# Recognition of a DUF2187 domain by an antibody Fv

The surface covered by this antibody fragment lay across the β-strands and an adjoining loop of a DUF2187 domain-containing protein from Metabacillus. The strands presented hydrophobic side chains among lysines and acidic residues, while the loop mixed proline and leucine with small polar residues.

Target sequence: MHKEQPHSVTTVDYKRIDDNKCFVEVKGYDAILGSEFKGVIKFLNGEPFGDIIHPLNSSLSPDCRVFVTTYLITKYNEGEYN

Starting Fv: VH: QVQLVQSGAEVKKPGSSVKVSCKASGGSSNDYTISWVRQAPGQGLEWMGWIFPVIGSTNYAQKFQGRVIITADESSNTAYMELNSLKSEDTAVYYCAKDGFNYDDSDEGDSFGLLGIWGQGTMVTVSS VL: DIVLTQTPLSLPVSLGDQASISCRSSQSVVTDYGISYLHWYLQKPGQSPKLLIYKASNRASGVPDRFSGSGSGTDFTLKISRVEAEDLGVYFCSQVNRRLPLTFGAGTKLELK

Computed backbone of the complex, before any changes:
């Protein structure tokens, strides 16, 4: 049984612009595609937006896209980007 | 309407460096990238790298890694491209171009690498 | 790196002709959701490039209806239904597939016979 490296994502940096808007840089690994990724996310009114998490245009595998989106929302709600 | 205005033409000697500026005006948002693309005389277009000015995140084409430094001054809405160790082969017009990081309903702003607005170009001539 | 091969490199036309320009990528530039990150630019003599078509088939703002883009995956086509003098110049295709660098085709020069 082969054990593949799992999906991963970490926050590289973030910048709060105002109460409604901040930017987050992430990097990680897409286990389905077997490749690293890097991207910038804009939080606007508590919702994250970015090419790597776009529901239709993301180049990440569907599972990895959901993984990254969940990570971002969790970190945001925990106050990690204040 | 966003406009990109670049610094003027430069003549450089081999082995020196050049720093080209690109000032964005007319926009109200920090959520875009600035790419640098060059074009040698009579040749095609070559992407060098980009920066997200708002957070300072950069990516460079492997060909230019170690020779190019792209920076931004958010307070002046100006991006810079510095190319070191110039050779005659670096003689080209250097363009800056804006890509939208826009997440509205417009498809034009929904992906990086879509170069919607271009500066006027800066001729850099490298000769002995 | 993804190589984009444009054909023809030179396309002589008469005004009013239909023109067709091909761009072939060495790897697919379509996402799992069917979006092709293939764009077209026009560079008129002495000018900067300008965005013409994005994501294979979408006209940029202000681009006349005589321009159309088509294709998916690896084979893309730009068509001009009736060439006008203002359409002369060099056409570049470009791509990004989330794996840098961004790359361009070598260009197709649309010129008068």
């Amino acid at each position: 049984m082969h054990k593949e490296q799992p999906h991963s994502v970490t926050t590289v940096d973030y910048k709060r612009i105002d109460d409604n808007k901040c930017f987050v840089e992430v990097k990680g690994y897409d286990a389905i595609l077997g490749s690293e990724f890097k991207g910038v996310i804009k939080f606007l009114n508590g919702e994250p937006f970015g090419d790597i998490i776009h529901p239709l245009n993301s180049s990440l595998s569907p599972d990895c896209r959901v993984f990254v989106t969940t990570y971002l929302i969790t970190k945001y709600n925990e106050g990690e980007y204040n | 309407q966003v406009q990109l205005v670049q610094s003027g033409a430069e003549v450089k000697k081999p082995g020196s460096s050049v720093k080209v500026s690109c000032k964005a005006s007319g926009g109200s948002s920090n959520d875009y990238t600035i790419s640098w693309v060059r074009q040698a005389p009579g040749q095609g277009l070559e992407w060098m790298g980009w920066i997200f000015p708002v957070i300072g995140s950069t990516n460079y084409a492997q060909k230019f890694q170690g020779r190019v430094i792209i920076t931004a001054d958010e307070s002046s809405n100006t991006a810079y491209m510095e190319l070191n160790s110039l050779k005659s082969e670096d003689t080209a017009v250097y363009y800056c171009a804006k890509d939208g990081f826009n997440y509205d309903d417009s498809d034009e702003g929904d992906s990086f690498g879509l170069l919607g607005i271009w500066g006027q170009g800066t001729m850099v001539t490298v000769s002995s | 790196d993804i190589v984009l091969t444009q054909t023809p490199l030179s396309l002589p036309v008469s005004l009013g002709d239909q023109a067709s320009i091909s761009c072939r990528s060495s790897q697919s530039v379509v996402t799992d959701y069917g979006i092709s990150y293939l764009h077209w630019y026009l560079q008129k003599p002495g000018q900067s490039p300008k965005l013409l078509i994005y994501k294979a088939s979408n006209r940029a703002s202000g681009v006349p209806d005589r321009f159309s883009g088509s294709g998916s995956g690896t084979d893309f086509t730009l068509k001009i239904s009736r060439v006008e003098a203002e359409d002369l110049g060099v056409y570049f295709c470009s791509q990004v597939n989330r794996r840098l660098p961004l790359t361009f085709g070598a260009g197709t020069k649309l010129e008068l016979k």

Numbering is sequential along each chain and follows no antibody scheme. Binder residues are marked VH or VL, and unmarked residues belong to the target. Each mutant was compared with the baseline, the best design up to that point. All structures and outcomes here are computed predictions, plausible but untested by experiment.

## VH Ile55→Gly + VH Ser57→Phe

The mutant with VH Ile55→Gly + VH Ser57→Phe was predicted to underperform the baseline and was dropped. In CDR-H2, VH Ile55 had rested against Asp13, Tyr14, Phe23 and Val24, while VH Ser57 hydrogen-bonded to Glu25. No reliable pose emerged for the mutant, but glycine presumably gave up the packing, and a phenyl ring could not supply the hydrogen bond.

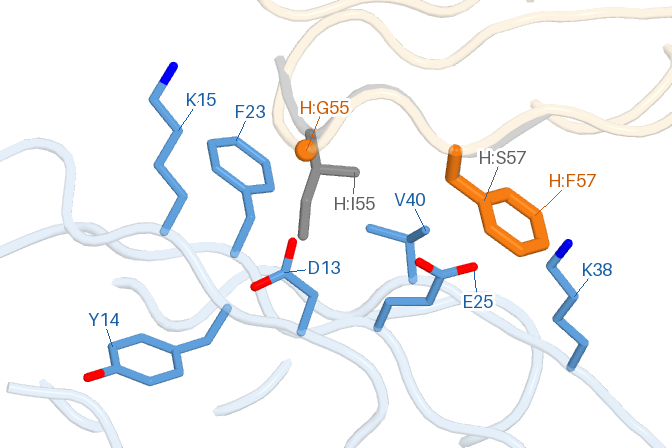
VH Ile55→Gly + VH Ser57→Phe laid onto the earlier pose, with old side chains gray, new ones orange, and target residues including Tyr14, Phe23 and Glu25 blue. Only one of the repeated predictions is pictured each time, with dashes for its possible hydrogen bonds; the description keeps to bonds found in a majority of the models.

## VH Asp31→Ser + VH Phe52→Gln

Between VH Asp31→Ser + VH Phe52→Gln and the baseline, the predicted advantage went to the baseline, which stood. VH Asp31 in CDR-H1 had touched Phe23 and formed a salt bridge with Lys42, and VH Phe52 in CDR-H2 had covered Val40. The mutant could not be placed with confidence; losing either the charge or the aromatic ring may have been responsible.

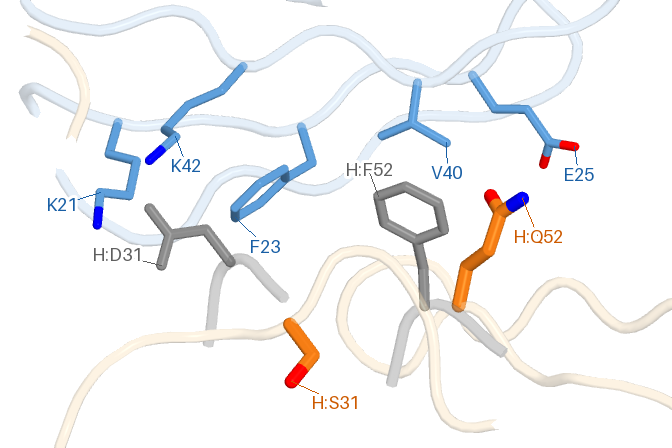
VH Asp31→Ser + VH Phe52→Gln beside Phe23, Val40 and Lys42.

## VH Asp31→Glu + VH Ile55→Leu

VH Asp31→Glu + VH Ile55→Leu was predicted to make the Fv a more potent binder, and the mutant became the baseline. VH Glu31 stayed against Phe23 but paired with Lys21 instead of Lys42. VH Leu55 kept Tyr14, Phe23 and Val24 and exchanged Asp13 for Lys15 and Glu25, although VH Val54 lost its backbone hydrogen bond to Lys15. Keeping the chemistry while altering reach and branching may have improved the fit, but neither mutation could be credited alone.

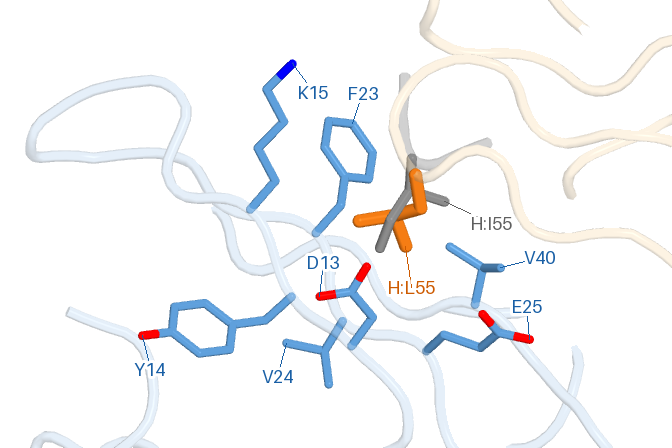
VH Ile55→Leu among Tyr14, Lys15, Phe23 and Glu25.

## VH Glu31→Val + VH Thr58→Trp

In this binder, VH Glu31→Val + VH Thr58→Trp sharply reduced predicted binding and was discarded. VH Glu31 had engaged Lys21 and Phe23, and the backbone of VH Thr58 in CDR-H2 had bonded to Lys38. Without a dependable structure the cause could only be inferred: valine offered lysine no countercharge, and tryptophan may have crowded the loop.

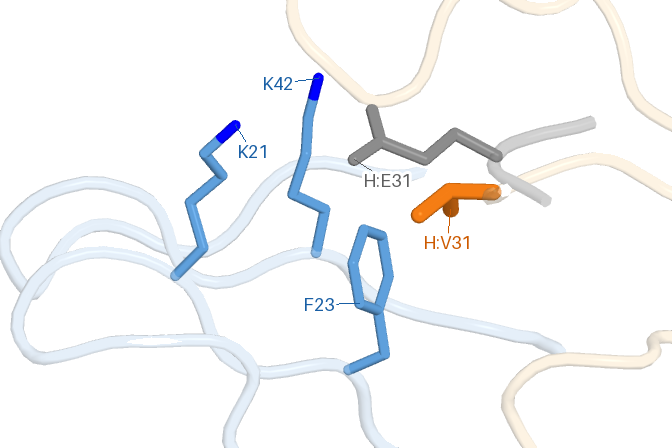
VH Glu31→Val near Lys21, Phe23 and Lys42.

## VH Phe52→Trp + VH Leu55→Met

The binder with VH Phe52→Trp + VH Leu55→Met was predicted to fall far short of the baseline and was not kept. VH Phe52 had lain on Phe23 and Val40, with VH Leu55 sharing Phe23. Both replacements were hydrophobic, yet no convincing pose was found, suggesting that this patch discriminated by size and shape as well.

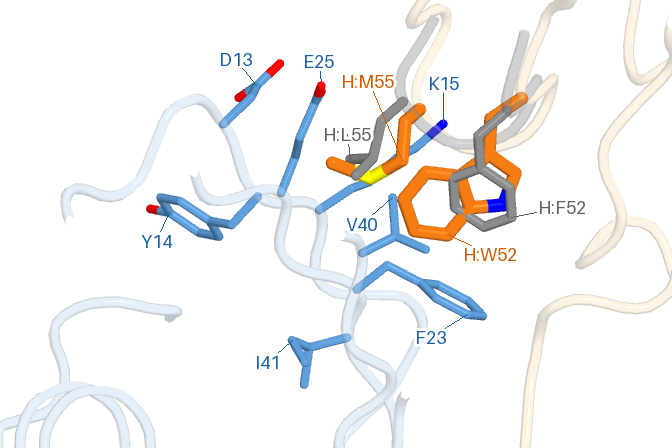
VH Phe52→Trp + VH Leu55→Met with Tyr14, Phe23 and Val40.

## VH Tyr103→Leu + VH Phe112→Val

VH Tyr103→Leu + VH Phe112→Val tied with the baseline in predicted binding, so the baseline remained. In CDR-H3, VH Leu103 kept the tyrosine's contacts with Val40 and Lys42 and traded Phe49 for Phe23. VH Val112 only grazed Asp51, where phenylalanine had packed and made a backbone hydrogen bond. The VH Thr58 bond to Lys38 and the VL Arg98 contact with Ser59 also disappeared. Neither aromatic ring seemed essential, though one mutation may have offset the other.

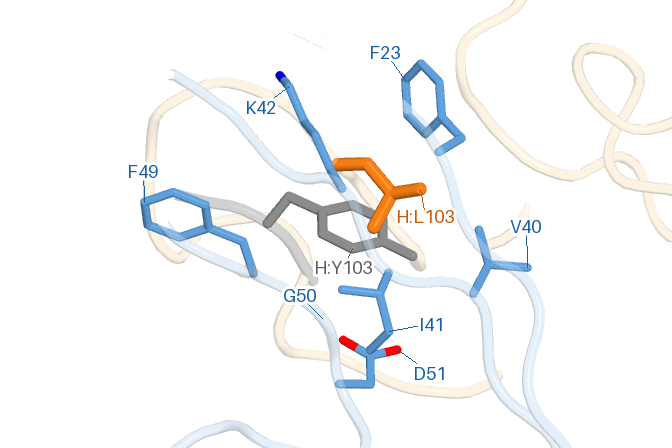
VH Tyr103→Leu among Phe23, Val40, Lys42 and Phe49.

## VH Phe52→Val + VH Ser111→Tyr

VH Phe52→Val + VH Ser111→Tyr was expected to leave the binder far less potent and was rejected. Its pose was uncertain. Valine was probably too short to span Phe23 and Val40 as VH Phe52 had, and tyrosine may have been awkward in CDR-H3, where VH Ser111 had only brushed Asp51.

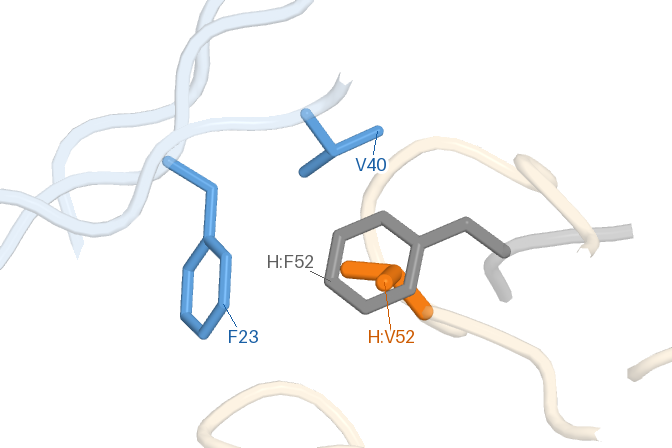
VH Phe52→Val beside Phe23 and Val40.

## VH Thr33→Ala + VH Ser111→Leu

VH Thr33→Ala + VH Ser111→Leu boosted predicted binding, and both mutations were carried forward. VH residue 33 in CDR-H1 made no lasting target contact in either form, and VH Leu111 met Asp51 as lightly as serine had. The VH Thr58 backbone bond to Lys38 was lost. These contacts did not explain the gain.

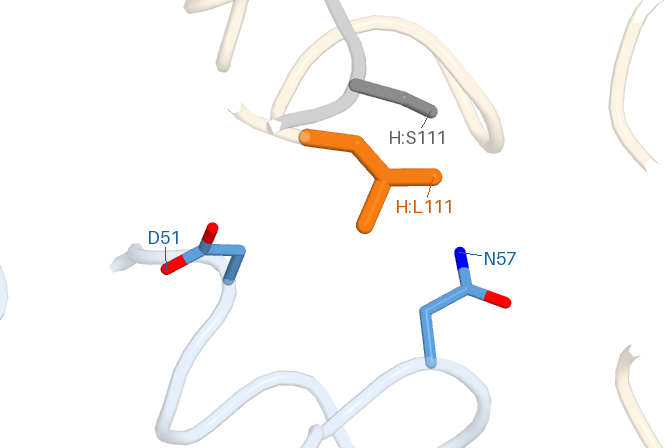
VH Ser111→Leu near Asp51 and Asn57.

## VL Thr31→Phe + VL Arg98→Phe

The mutant with VL Thr31→Phe + VL Arg98→Phe was predicted to match the baseline and was not adopted. In CDR-L1, a glancing contact with Ser58 gave way to packing against Asn57. In CDR-L3, VL Arg98 had touched Leu33 and Ser59 and bonded to the Ser59 backbone, whereas phenylalanine lay against Asp51 and Asn57. The pose shifted, bringing VH Val54 onto Lys15 and restoring the VH Thr58 bond to Lys38, but parting VL Asp32 from Pro62. Gains and losses apparently cancelled.

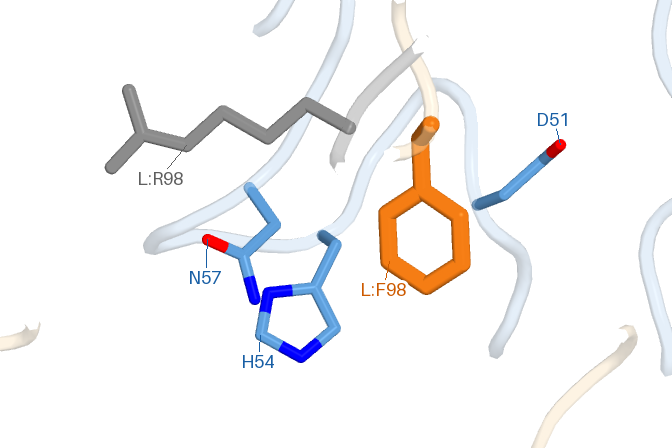
VL Arg98→Phe near Asp51, His54 and Asn57, with the old binder laid onto the new pose.

## VH Leu55→Arg + VH Leu111→Ala

Against VH Leu55→Arg + VH Leu111→Ala, the baseline held a large predicted advantage and was retained. VH Leu55 had nestled among Tyr14, Lys15, Phe23, Glu25 and Val40, while VH Leu111 scarcely reached Asp51. The mutant gave no trustworthy pose. A positive charge beside Lys15 and the hydrophobic patch was plausibly costly, though the alanine may have contributed.

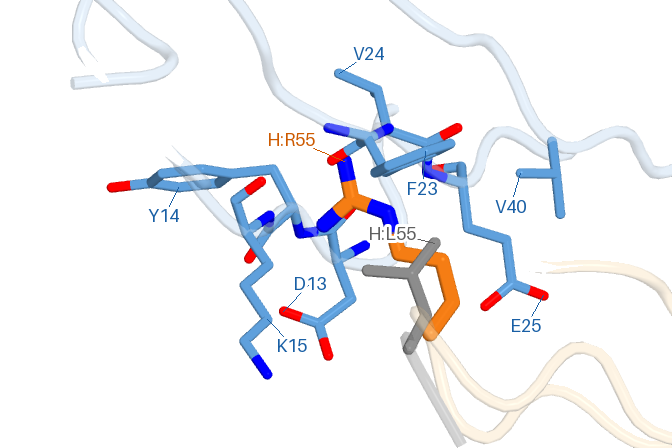
VH Leu55→Arg laid onto the earlier pose, among Tyr14, Lys15, Phe23 and Glu25.

## VH Ser57→Tyr + VL Arg99→Tyr

VH Ser57→Tyr + VL Arg99→Tyr was predicted to render the binder less potent and was set aside. VH Tyr57 leaned on Glu25 and Lys38 in place of serine's hydrogen bond to Glu25, and VL residue 99 in CDR-L3 moved from Ser35 to Phe37. The pose shifted, and VL Arg98 lost both Leu33 and its bond to the Ser59 backbone. The new packing may not have repaid the lost hydrogen bonds.

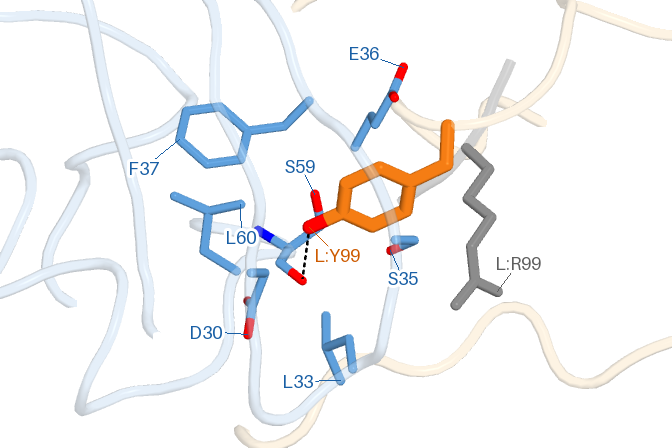
VL Arg99→Tyr near Leu33, Ser35 and Phe37.

## VH Glu31→Val + VH Asn59→Asp

VH Glu31→Val + VH Asn59→Asp greatly reduced computed binding, leaving the baseline unchanged. VH Glu31 had by now bridged both Lys21 and Lys42 while touching Phe23; valine held no stable contact. VH Phe101 also lost Phe23, and VH Tyr103 lost Phe49. In CDR-H2, VH Asp59 turned a faint contact with Lys38 into a salt bridge, which apparently could not substitute for the glutamate's interactions.

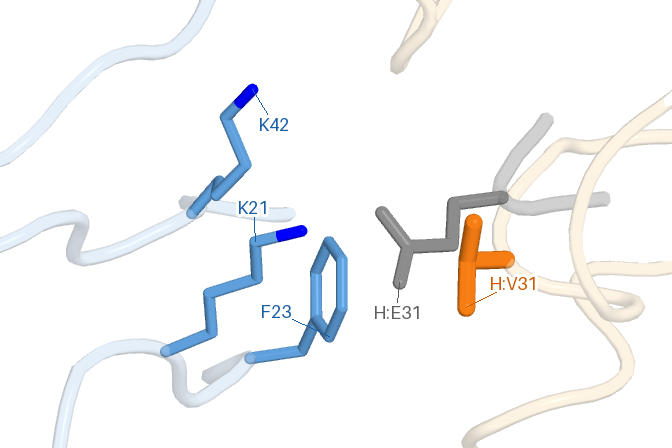
VH Glu31→Val with Lys21, Phe23 and Lys42.

## VH Asp110→Asn + VL Tyr37→His

The mutant with VH Asp110→Asn + VL Tyr37→His was predicted to outbind the baseline and replaced it. VH residue 110 in CDR-H3 still only skimmed Asp51, and VL His37 in CDR-L1 preserved tyrosine's hydrogen bond to the Asn57 backbone. Elsewhere, VL Tyr33 gained a bond to the Leu60 backbone, VL Arg98 exchanged Leu33 and its Ser59 bond for contact with Asp51, and VH Tyr103 left Phe49. Removing a negative charge near Asp51 may have eased repulsion, although that mutation was not tested alone.

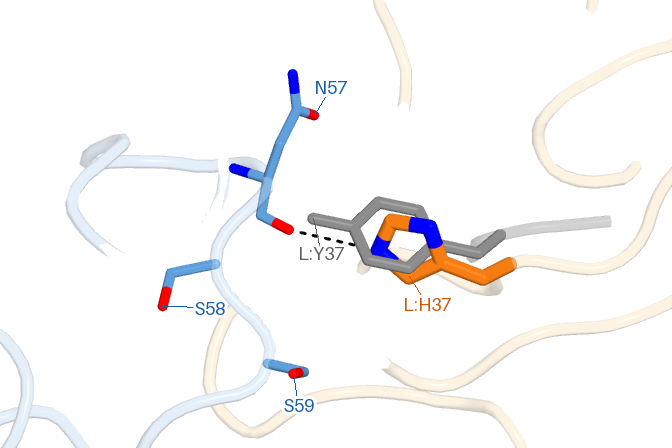
VL Tyr37→His beside Asn57, Ser58 and Ser59.

## VH Glu108→Arg + VL Arg99→Leu

Between VH Glu108→Arg + VL Arg99→Leu and the baseline, the predicted advantage went to the mutant, which became the new baseline. VH Arg108 in CDR-H3 reached Phe49, where glutamate had found no consistent partner. VL Leu99 gave up arginine's hydrogen bond to Ser35 and settled against Lys38 and Gly39. VL Arg98 regained Leu33 and bonded through its backbone to Ser59, while VH Phe101 lost Val40 and VL Tyr33 lost Ser58 and its Leu60 bond. New packing on the strands, from either mutation, may have outweighed those losses.

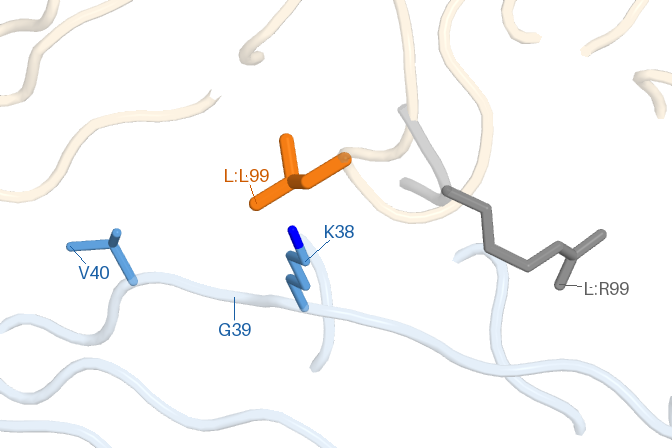
VL Arg99→Leu beside Lys38, Gly39 and Val40, with the old binder laid onto the new pose.

## VH Asp99→Leu + VH Leu111→Gly

VH Asp99→Leu + VH Leu111→Gly was expected to make the binder less potent and was dropped. VH residue 99 in CDR-H3 had no persistent target contact before or after. The backbone of VH Leu111 had hydrogen-bonded to Asp51, whereas glycine made only marginal contact. Glycine may have loosened the loop, or the aspartate may have helped to shape it.

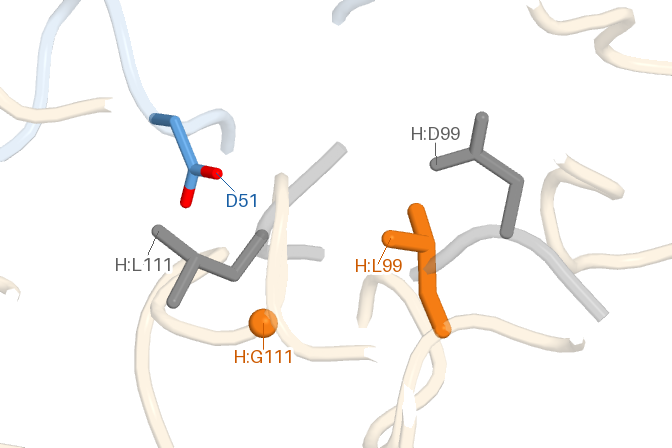
VH Asp99→Leu + VH Leu111→Gly, shown with Asp51.

## VL Ile35→Leu + VL Asn97→Asp

In this binder, VL Ile35→Leu + VL Asn97→Asp reduced predicted binding and was not kept. VL residue 35 in CDR-L1 lay against Leu56 in both forms, and VL Asp97 in CDR-L3 lost only a slight touch on Ser59. VH Leu111 even gained contact with Asn57, and VL Tyr33 with Ser58, so the contacts left the decline unexplained.

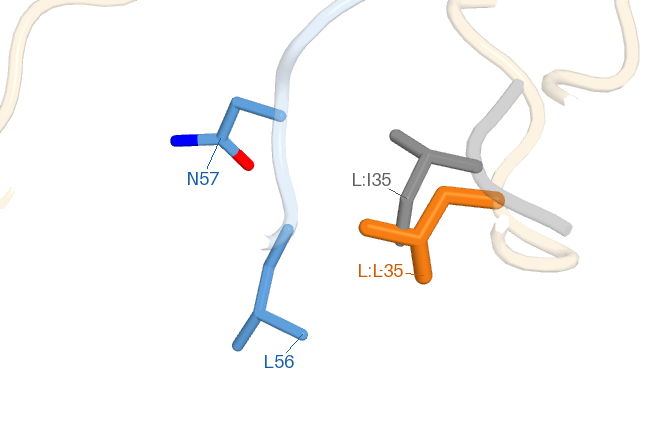
VL Ile35→Leu beside Leu56 and Asn57.

## The resulting Fv

The best design carried VH Asp31→Glu + VH Thr33→Ala + VH Ile55→Leu + VH Glu108→Arg + VH Asp110→Asn + VH Ser111→Leu + VL Tyr37→His + VL Arg99→Leu. It was predicted to bind far better than the starting Fv, with a confidently modelled interface.

Final Fv: VH: QVQLVQSGAEVKKPGSSVKVSCKASGGSSNEYAISWVRQAPGQGLEWMGWIFPVLGSTNYAQKFQGRVIITADESSNTAYMELNSLKSEDTAVYYCAKDGFNYDDSDRGNLFGLLGIWGQGTMVTVSS VL: DIVLTQTPLSLPVSLGDQASISCRSSQSVVTDYGISHLHWYLQKPGQSPKLLIYKASNRASGVPDRFSGSGSGTDFTLKISRVEAEDLGVYFCSQVNRLLPLTFGAGTKLELK

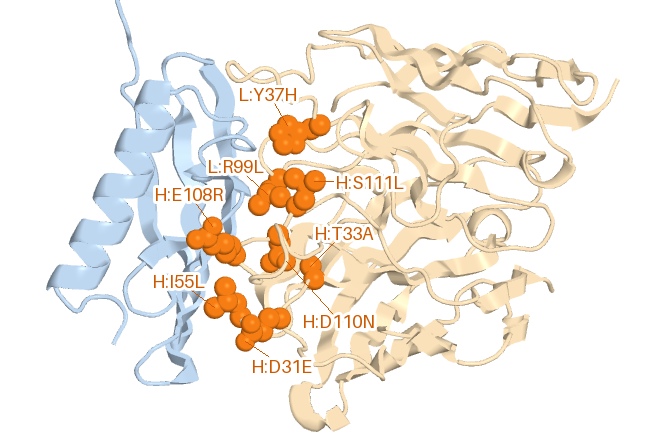
The whole final complex, with the target pale blue, the binder pale orange and side chains that differ from the start as orange spheres.

## What the target asked of a binder

On the strands, the predictions favored hydrophobic packing around Phe23 and Val40, bordered by polar partners. That meant phenylalanine at VH 52, leucine at VH 55, glutamate at VH 31 to reach Lys21 and Lys42, and a small hydrogen-bonding residue at VH 57 for Glu25. VH Glu74 paired with Lys15, while VH Arg108 and VL Leu99 extended the packing to Phe49 and Lys38 respectively.

Near Asp51, they favored neutral asparagine at VH 110 and leucine at VH 111, with the backbones of VH 111 and 112 supplying hydrogen bonds. VL His37 held the Asn57 backbone. VL Arg98 made extensive contacts, although an earlier mutant replacing it had tied, as had one replacing VH Tyr103 and VH Phe112.

Because mutations came in pairs, these preferences remained inferences. The predictions argued most consistently against removing the acid at VH 31, replacing VH Phe52, putting glycine, methionine or arginine at VH 55, and placing an aromatic ring at VH 57.